Engineer: The target is a 4-oxalocrotonate tautomerase-like domain-containing protein: MPYIEVLAPPVSPTGKAALAKSVTEGLISAFGVGPETITLFFLPVAPGDYAHAGEMGSAQTSQRILLKVHAYRRSEAQRRAAAVALTQGVCAAYGVPGADVAVYFLDREKDEVAHDSRLASDTKDA

The starting minibinder is: SFEAEYEAFKSLPDAEKQAIELGKAYGIELDPKEAESPEAYARMLFVIFKALLAEQGLTLADAQ

A model of the two together, with the target as the first chain:
């Protein structure tokens, strides 16, 4: 089920492919999920659509990157392992320091997720 | 492959101890009681170890 939104500056197709691989591999091991359950969306953020500390991104030399990880609840250890793996993946793909990377875990209940018009709560093995 | 890398990690001398020690050097510790199984714990240590080696410019092959 994990769905990941990557809010970041535009990056090359090669950088996107590298991050997609790193995120998938990181979550397979950290969350114990299959690769087929992991979906990644790139949401490019231009400097004019970004602000930090009250200043627009056009006035800054770097931009923070946000990964929003929608997943069923995980343990703190699992989230810690995921945060380490995903942060390194972003650093490698975008050439940024880890200090510019945030990973937010959005814990979803099964009645908050639907596929093919059915809630995950409508199945015993979803 | 990624699974081959995991098998390589498990073959390292004291693999989990090395991962724990490297993690501690970066201020990262895992509670083994929060893992669903010994395999799940090993998987979490593996991705931490791989990521922190990469921060040093190293790979799993370099850790042998």

Analyst: Every structure and binding outcome here is a computer prediction, not a measurement.

Engineer: Does the binder mutation F2Y tighten or loosen the complex?

Analyst: Neither; predicted binding is about the same. F2, in the binder's first helix, rests against target E25, I28 and S29. Tyrosine keeps those contacts and adds a hydrogen bond to S29, but binder M44 loses target A77 and binder E55 loses target Q88, perhaps cancelling the gain. The starting design remains the current lead.

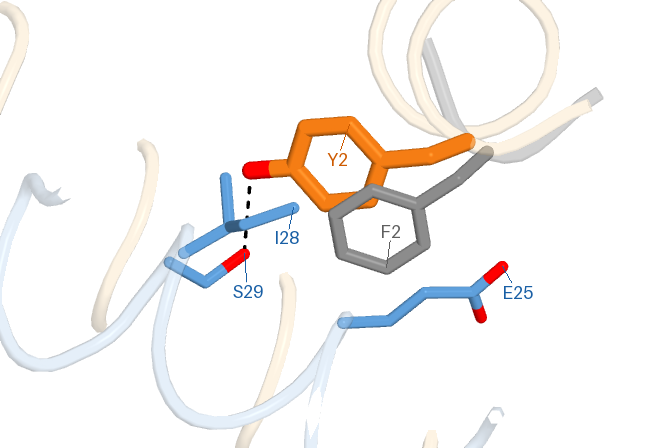
F2Y beside target E25, I28 and S29, with the old side chain gray, the new one orange and target residues blue. These views use one predicted model apiece and draw its polar contacts as dashes; only those that persist from model to model count as bonds in the text.

Engineer: Are M44N and A51H tolerated together?

Analyst: No, predicted affinity falls sharply. Both sit in binder helix 3, where M44 meets target A77, Q78 and A81, and A51 meets target V84 and Q88. The variant cannot be placed reliably. Asparagine may be too polar or histidine too bulky, but their effects are inseparable here.

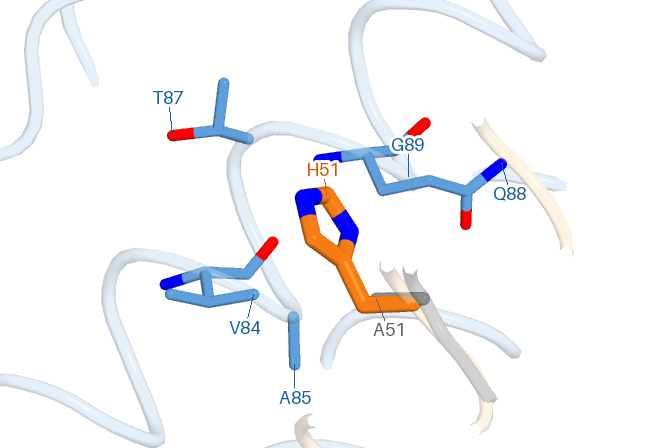
A51H overlaid on the earlier pose, near target V84, A85 and Q88.

Engineer: Do L30I, E34F and L52F compromise recognition of the target?

Analyst: Yes, predicted recognition suffers badly, and the binding geometry becomes uncertain. In the current lead, loop residue L30 touches target A77 and R80, E34 hydrogen-bonds with target S75, E76 and A77, and L52 in helix 3 touches target V84. Phenylalanine cannot replace glutamate's side-chain hydrogen bonds, though any of the three mutations could be responsible.

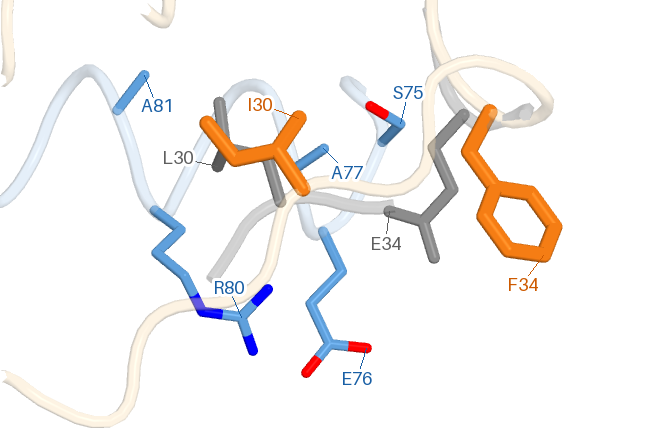
E34F and L30I overlaid on the earlier pose, near target S75, E76, A77 and R80.

Engineer: Does A51S alone make a better binder?

Analyst: No, it is predicted to be far worse, with no dependable placement. Binder A51 lies against target V84 and Q88, and burying a hydroxyl there probably costs favorable interactions with water.

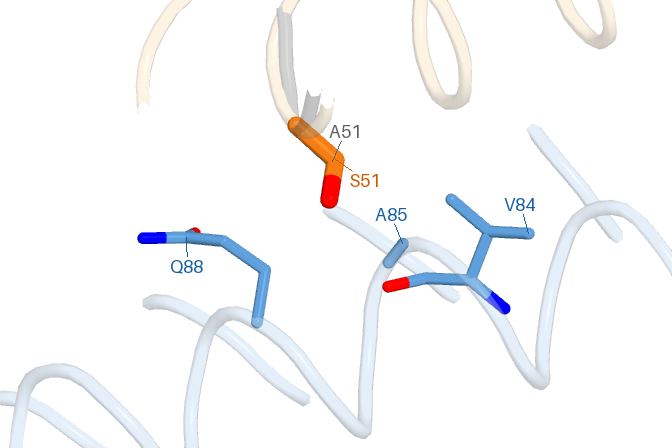
A51S overlaid on the earlier pose, near target V84, A85 and Q88.

Engineer: Suppose I claim that F2Y, A51S and E55K together beat the current lead. Do you agree?

Analyst: I disagree; computed binding is worse. E55K reverses a helix 3 charge beside target Q88, but the new contacts are unresolved. The loss is smaller than with A51S alone, so tyrosine, lysine or both may partly compensate.

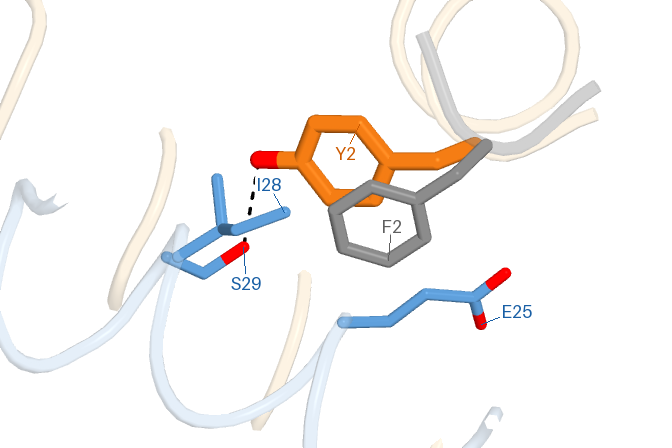
F2Y beside target E25, I28 and S29.

Engineer: Is the E55P version better than the current lead?

Analyst: No, it is expected to bind much more poorly. Binder E55 leans on target Q88, whereas the variant has no trustworthy pose. Proline lacks a backbone amide hydrogen and likely disrupts helix 3.

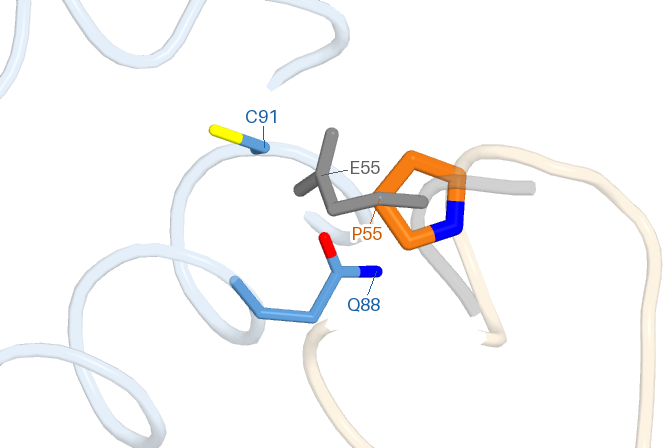
E55P near target Q88 and C91.

Engineer: Do L30Q and E55M tighten or loosen the complex?

Analyst: They tighten the modelled complex, and this variant becomes the current lead. Where leucine only packed, Q30 hydrogen-bonds to target R80 and the backbone of A77. M55 keeps the contact with target Q88 using an uncharged, greasier chain. Binder E34 loses its bond to target E76, and binder V47 its contact with target A85. This round cannot apportion the credit.

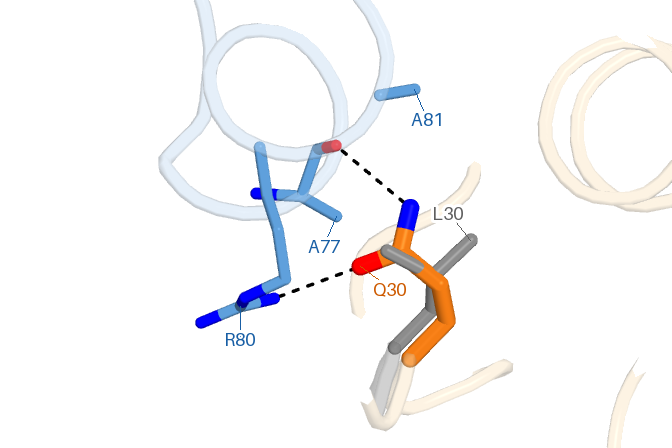
L30Q beside target A77, R80 and A81.

Engineer: Is M55N tolerated without loss of affinity?

Analyst: No, much of the predicted affinity is lost. Methionine lies against target Q88, while the shorter, polar asparagine hardly reaches it. Reach and packing seem to matter here, and M55 stays.

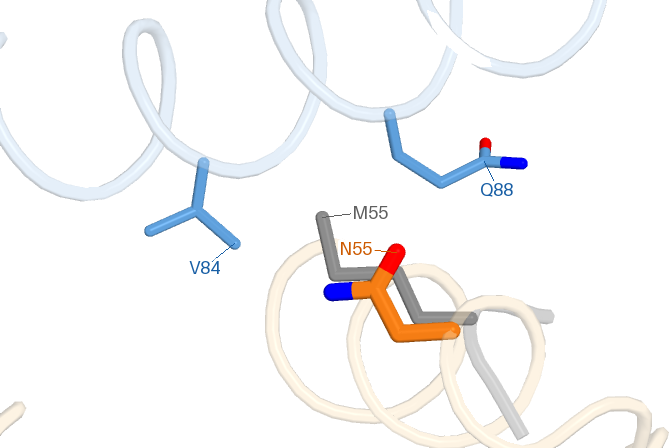
M55N near target V84 and Q88.

Engineer: Does V47I compromise recognition?

Analyst: No, predicted recognition improves, and I47 joins the current lead. This helix 3 valine touches target S29, while isoleucine also reaches G26. Its extra carbon plausibly fills space left by glycine's missing side chain.

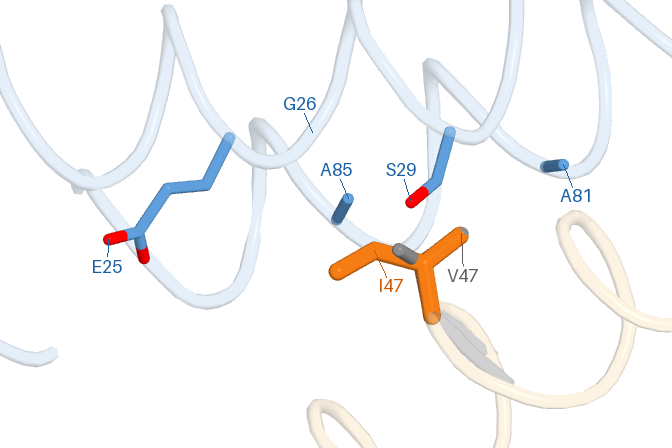
V47I near target E25, G26, S29 and A85.

Engineer: Does A51S make this version a better binder?

Analyst: No, again a far worse one in the prediction. Alanine still sits against target V84 and Q88, and the serine variant finds no convincing fit, consistent with a preference for a nonpolar group.

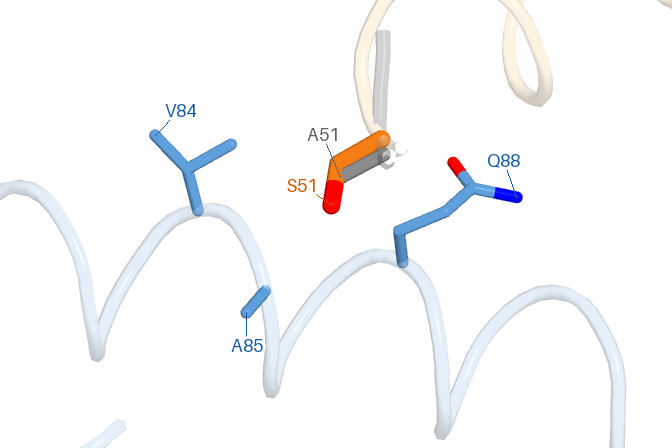
A51S near target V84, A85 and Q88.

Engineer: Say F2Y with A51S beats the current lead. Agree or disagree?

Analyst: Disagree; predicted binding is worse, though less so than with A51S alone. S51 retains alanine's contacts, Y2 adds packing and a hydrogen bond at target S29, and binder I47 reaches target A85. Tyrosine appears to cushion the serine penalty, but the pair is not kept.

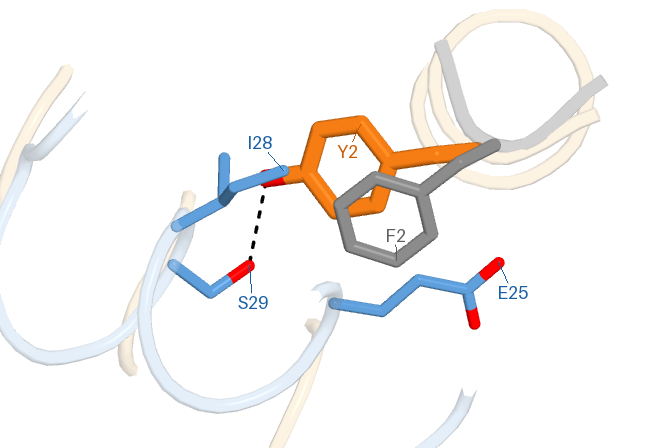
F2Y beside target E25, I28 and S29.

Engineer: Is the version with F2Y, Q30L and A40Q better than the current lead?

Analyst: Yes, it is predicted to bind better, and all three carry forward. A40 in helix 3 has no steady target contact, whereas the longer Q40 hydrogen-bonds to the backbone of target S29 and A30. Y2 bonds to S29 too. L30 trades glutamine's hydrogen bonds for packing against target R80 and A81, and binder E34 gains bonds to target S75 and E76. Q40 is a plausible contributor, but it is not isolated.

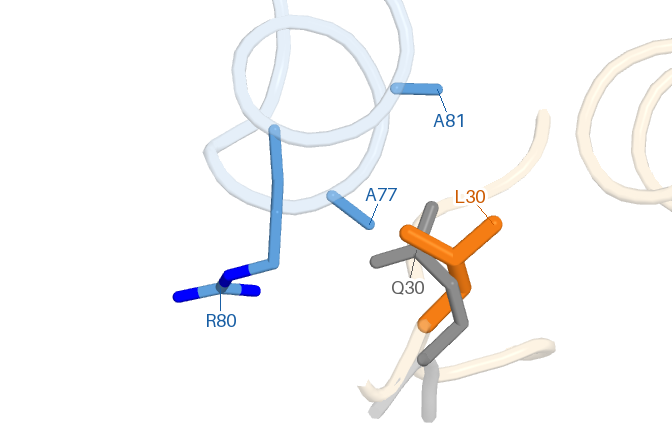
Q30L beside target A77, R80 and A81.

Engineer: Do Q40N, M44A and A51S tighten or loosen the complex?

Analyst: They greatly loosen the modelled complex, leaving its arrangement unclear. Asparagine may fall short of the target backbone, and alanine removes most of the side chain covering target A77, Q78 and A81. A51S is damaging by itself, though, so their share is unknown.

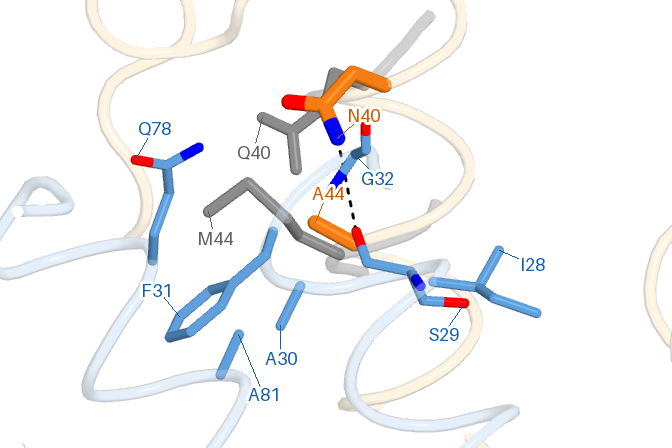
Q40N and M44A near target S29, A30, Q78 and A81.

Engineer: Are Q40S and M44Y tolerated?

Analyst: No, computed affinity drops steeply, and no reliable pose emerges. Serine may be too short for glutamine's bonds to target S29 and A30, while a rigid ring may not fit where methionine bends against target A77 and A81. Either could explain it.

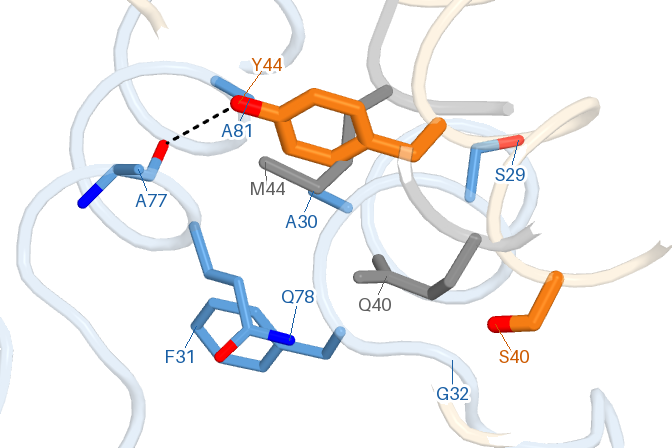
M44Y and Q40S near target S29, A30, A77, Q78 and A81.

Engineer: Does I47H compromise recognition?

Analyst: Yes, severely, according to the prediction. Histidine keeps isoleucine's contacts with target E25, G26, S29 and A85, and even hydrogen-bonds to S29. However, binder E29 loses its backbone bond to target R80, and binder A51 loses target V84. The polar ring may shift how the binder sits.

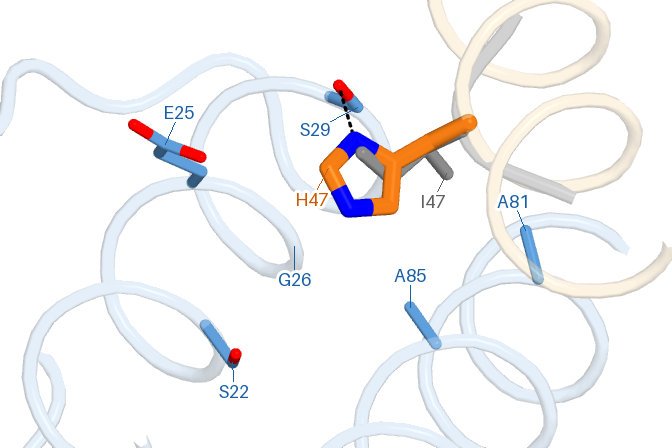
I47H near target E25, G26, S29 and A85.

Engineer: Do E29T, L30Y and R43P make a better binder?

Analyst: No, the prediction is much worse, with contacts too uncertain to read. Binder loop residues E29 and L30 normally engage target R80, and R43 rests on target S29. Proline may distort helix 3, or the loop mutations may disturb the hold on R80.

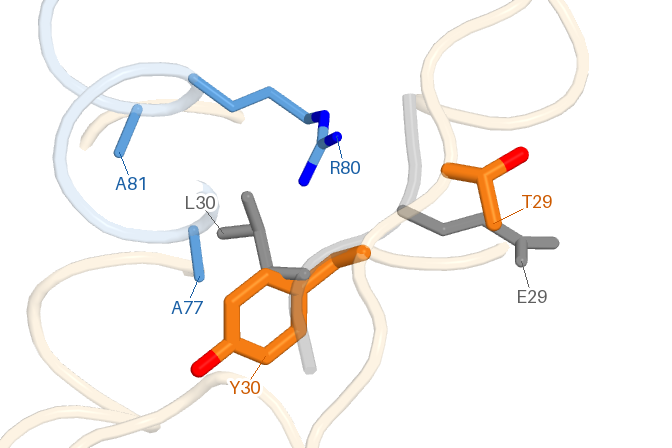
L30Y and E29T near target A77, R80 and A81.

Engineer: Would you agree that L30A, E34D and Q40A improve on the current lead?

Analyst: No, expected binding is far weaker, with no well-defined pose. All three shorten side chains, which could cost packing on target R80 and A81 and hydrogen bonds to the target backbone at E76, A77, S29 and A30. The current lead stands.

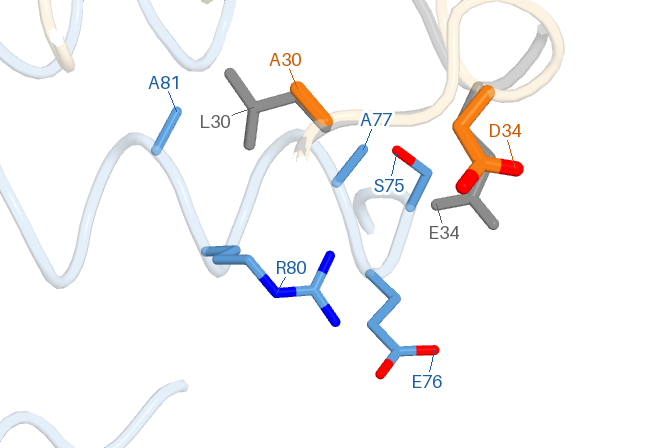
E34D and L30A near target S75, E76, A77, R80 and A81.

Engineer: Which design ranks best overall?

Analyst: The one carrying F2Y, A40Q, V47I and E55M, predicted to bind far better than the start, with a confidently modelled interface: SYEAEYEAFKSLPDAEKQAIELGKAYGIELDPKEAESPEQYARMLFIIFKALLAMQGLTLADAQ

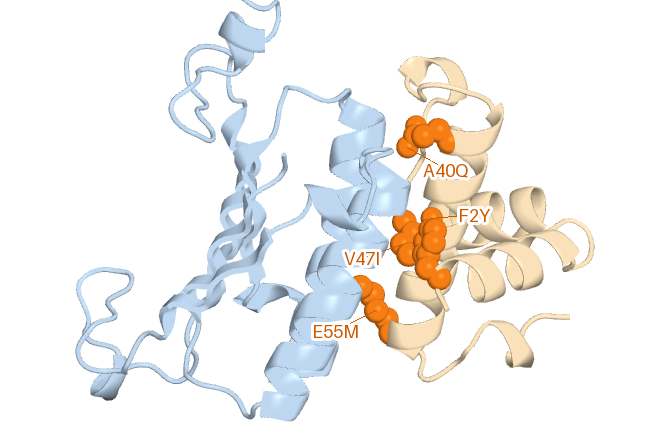
The final complex, with the target pale blue, the binder pale orange and side chains that differ from the start as orange spheres.

Engineer: What does this target want from a binder?

Analyst: The predictions favor a largely nonpolar face on binder helix 3: flexible M44 against target A77 and A81, isoleucine at 47 over target G26 and S29, I48 and L52 on target V84, small A51 against V84 and Q88, and a long side chain such as M55 reaching Q88.

Around that face, the favored design places hydrogen bonds from Q40 and E34 to the target backbone, from Y2 to target S29, and from the E29 backbone to target R80, plus a salt bridge from K50 to target E25. Their individual value is less certain, and binder position 30 accommodates leucine or glutamine.

The predictions disfavor serine at 51, histidine at 47, and asparagine or proline at 55. Combined mutations also caution against shortening 34 or 40, replacing M44, or putting proline at 43. An added hydrogen bond does not by itself ensure better predicted binding.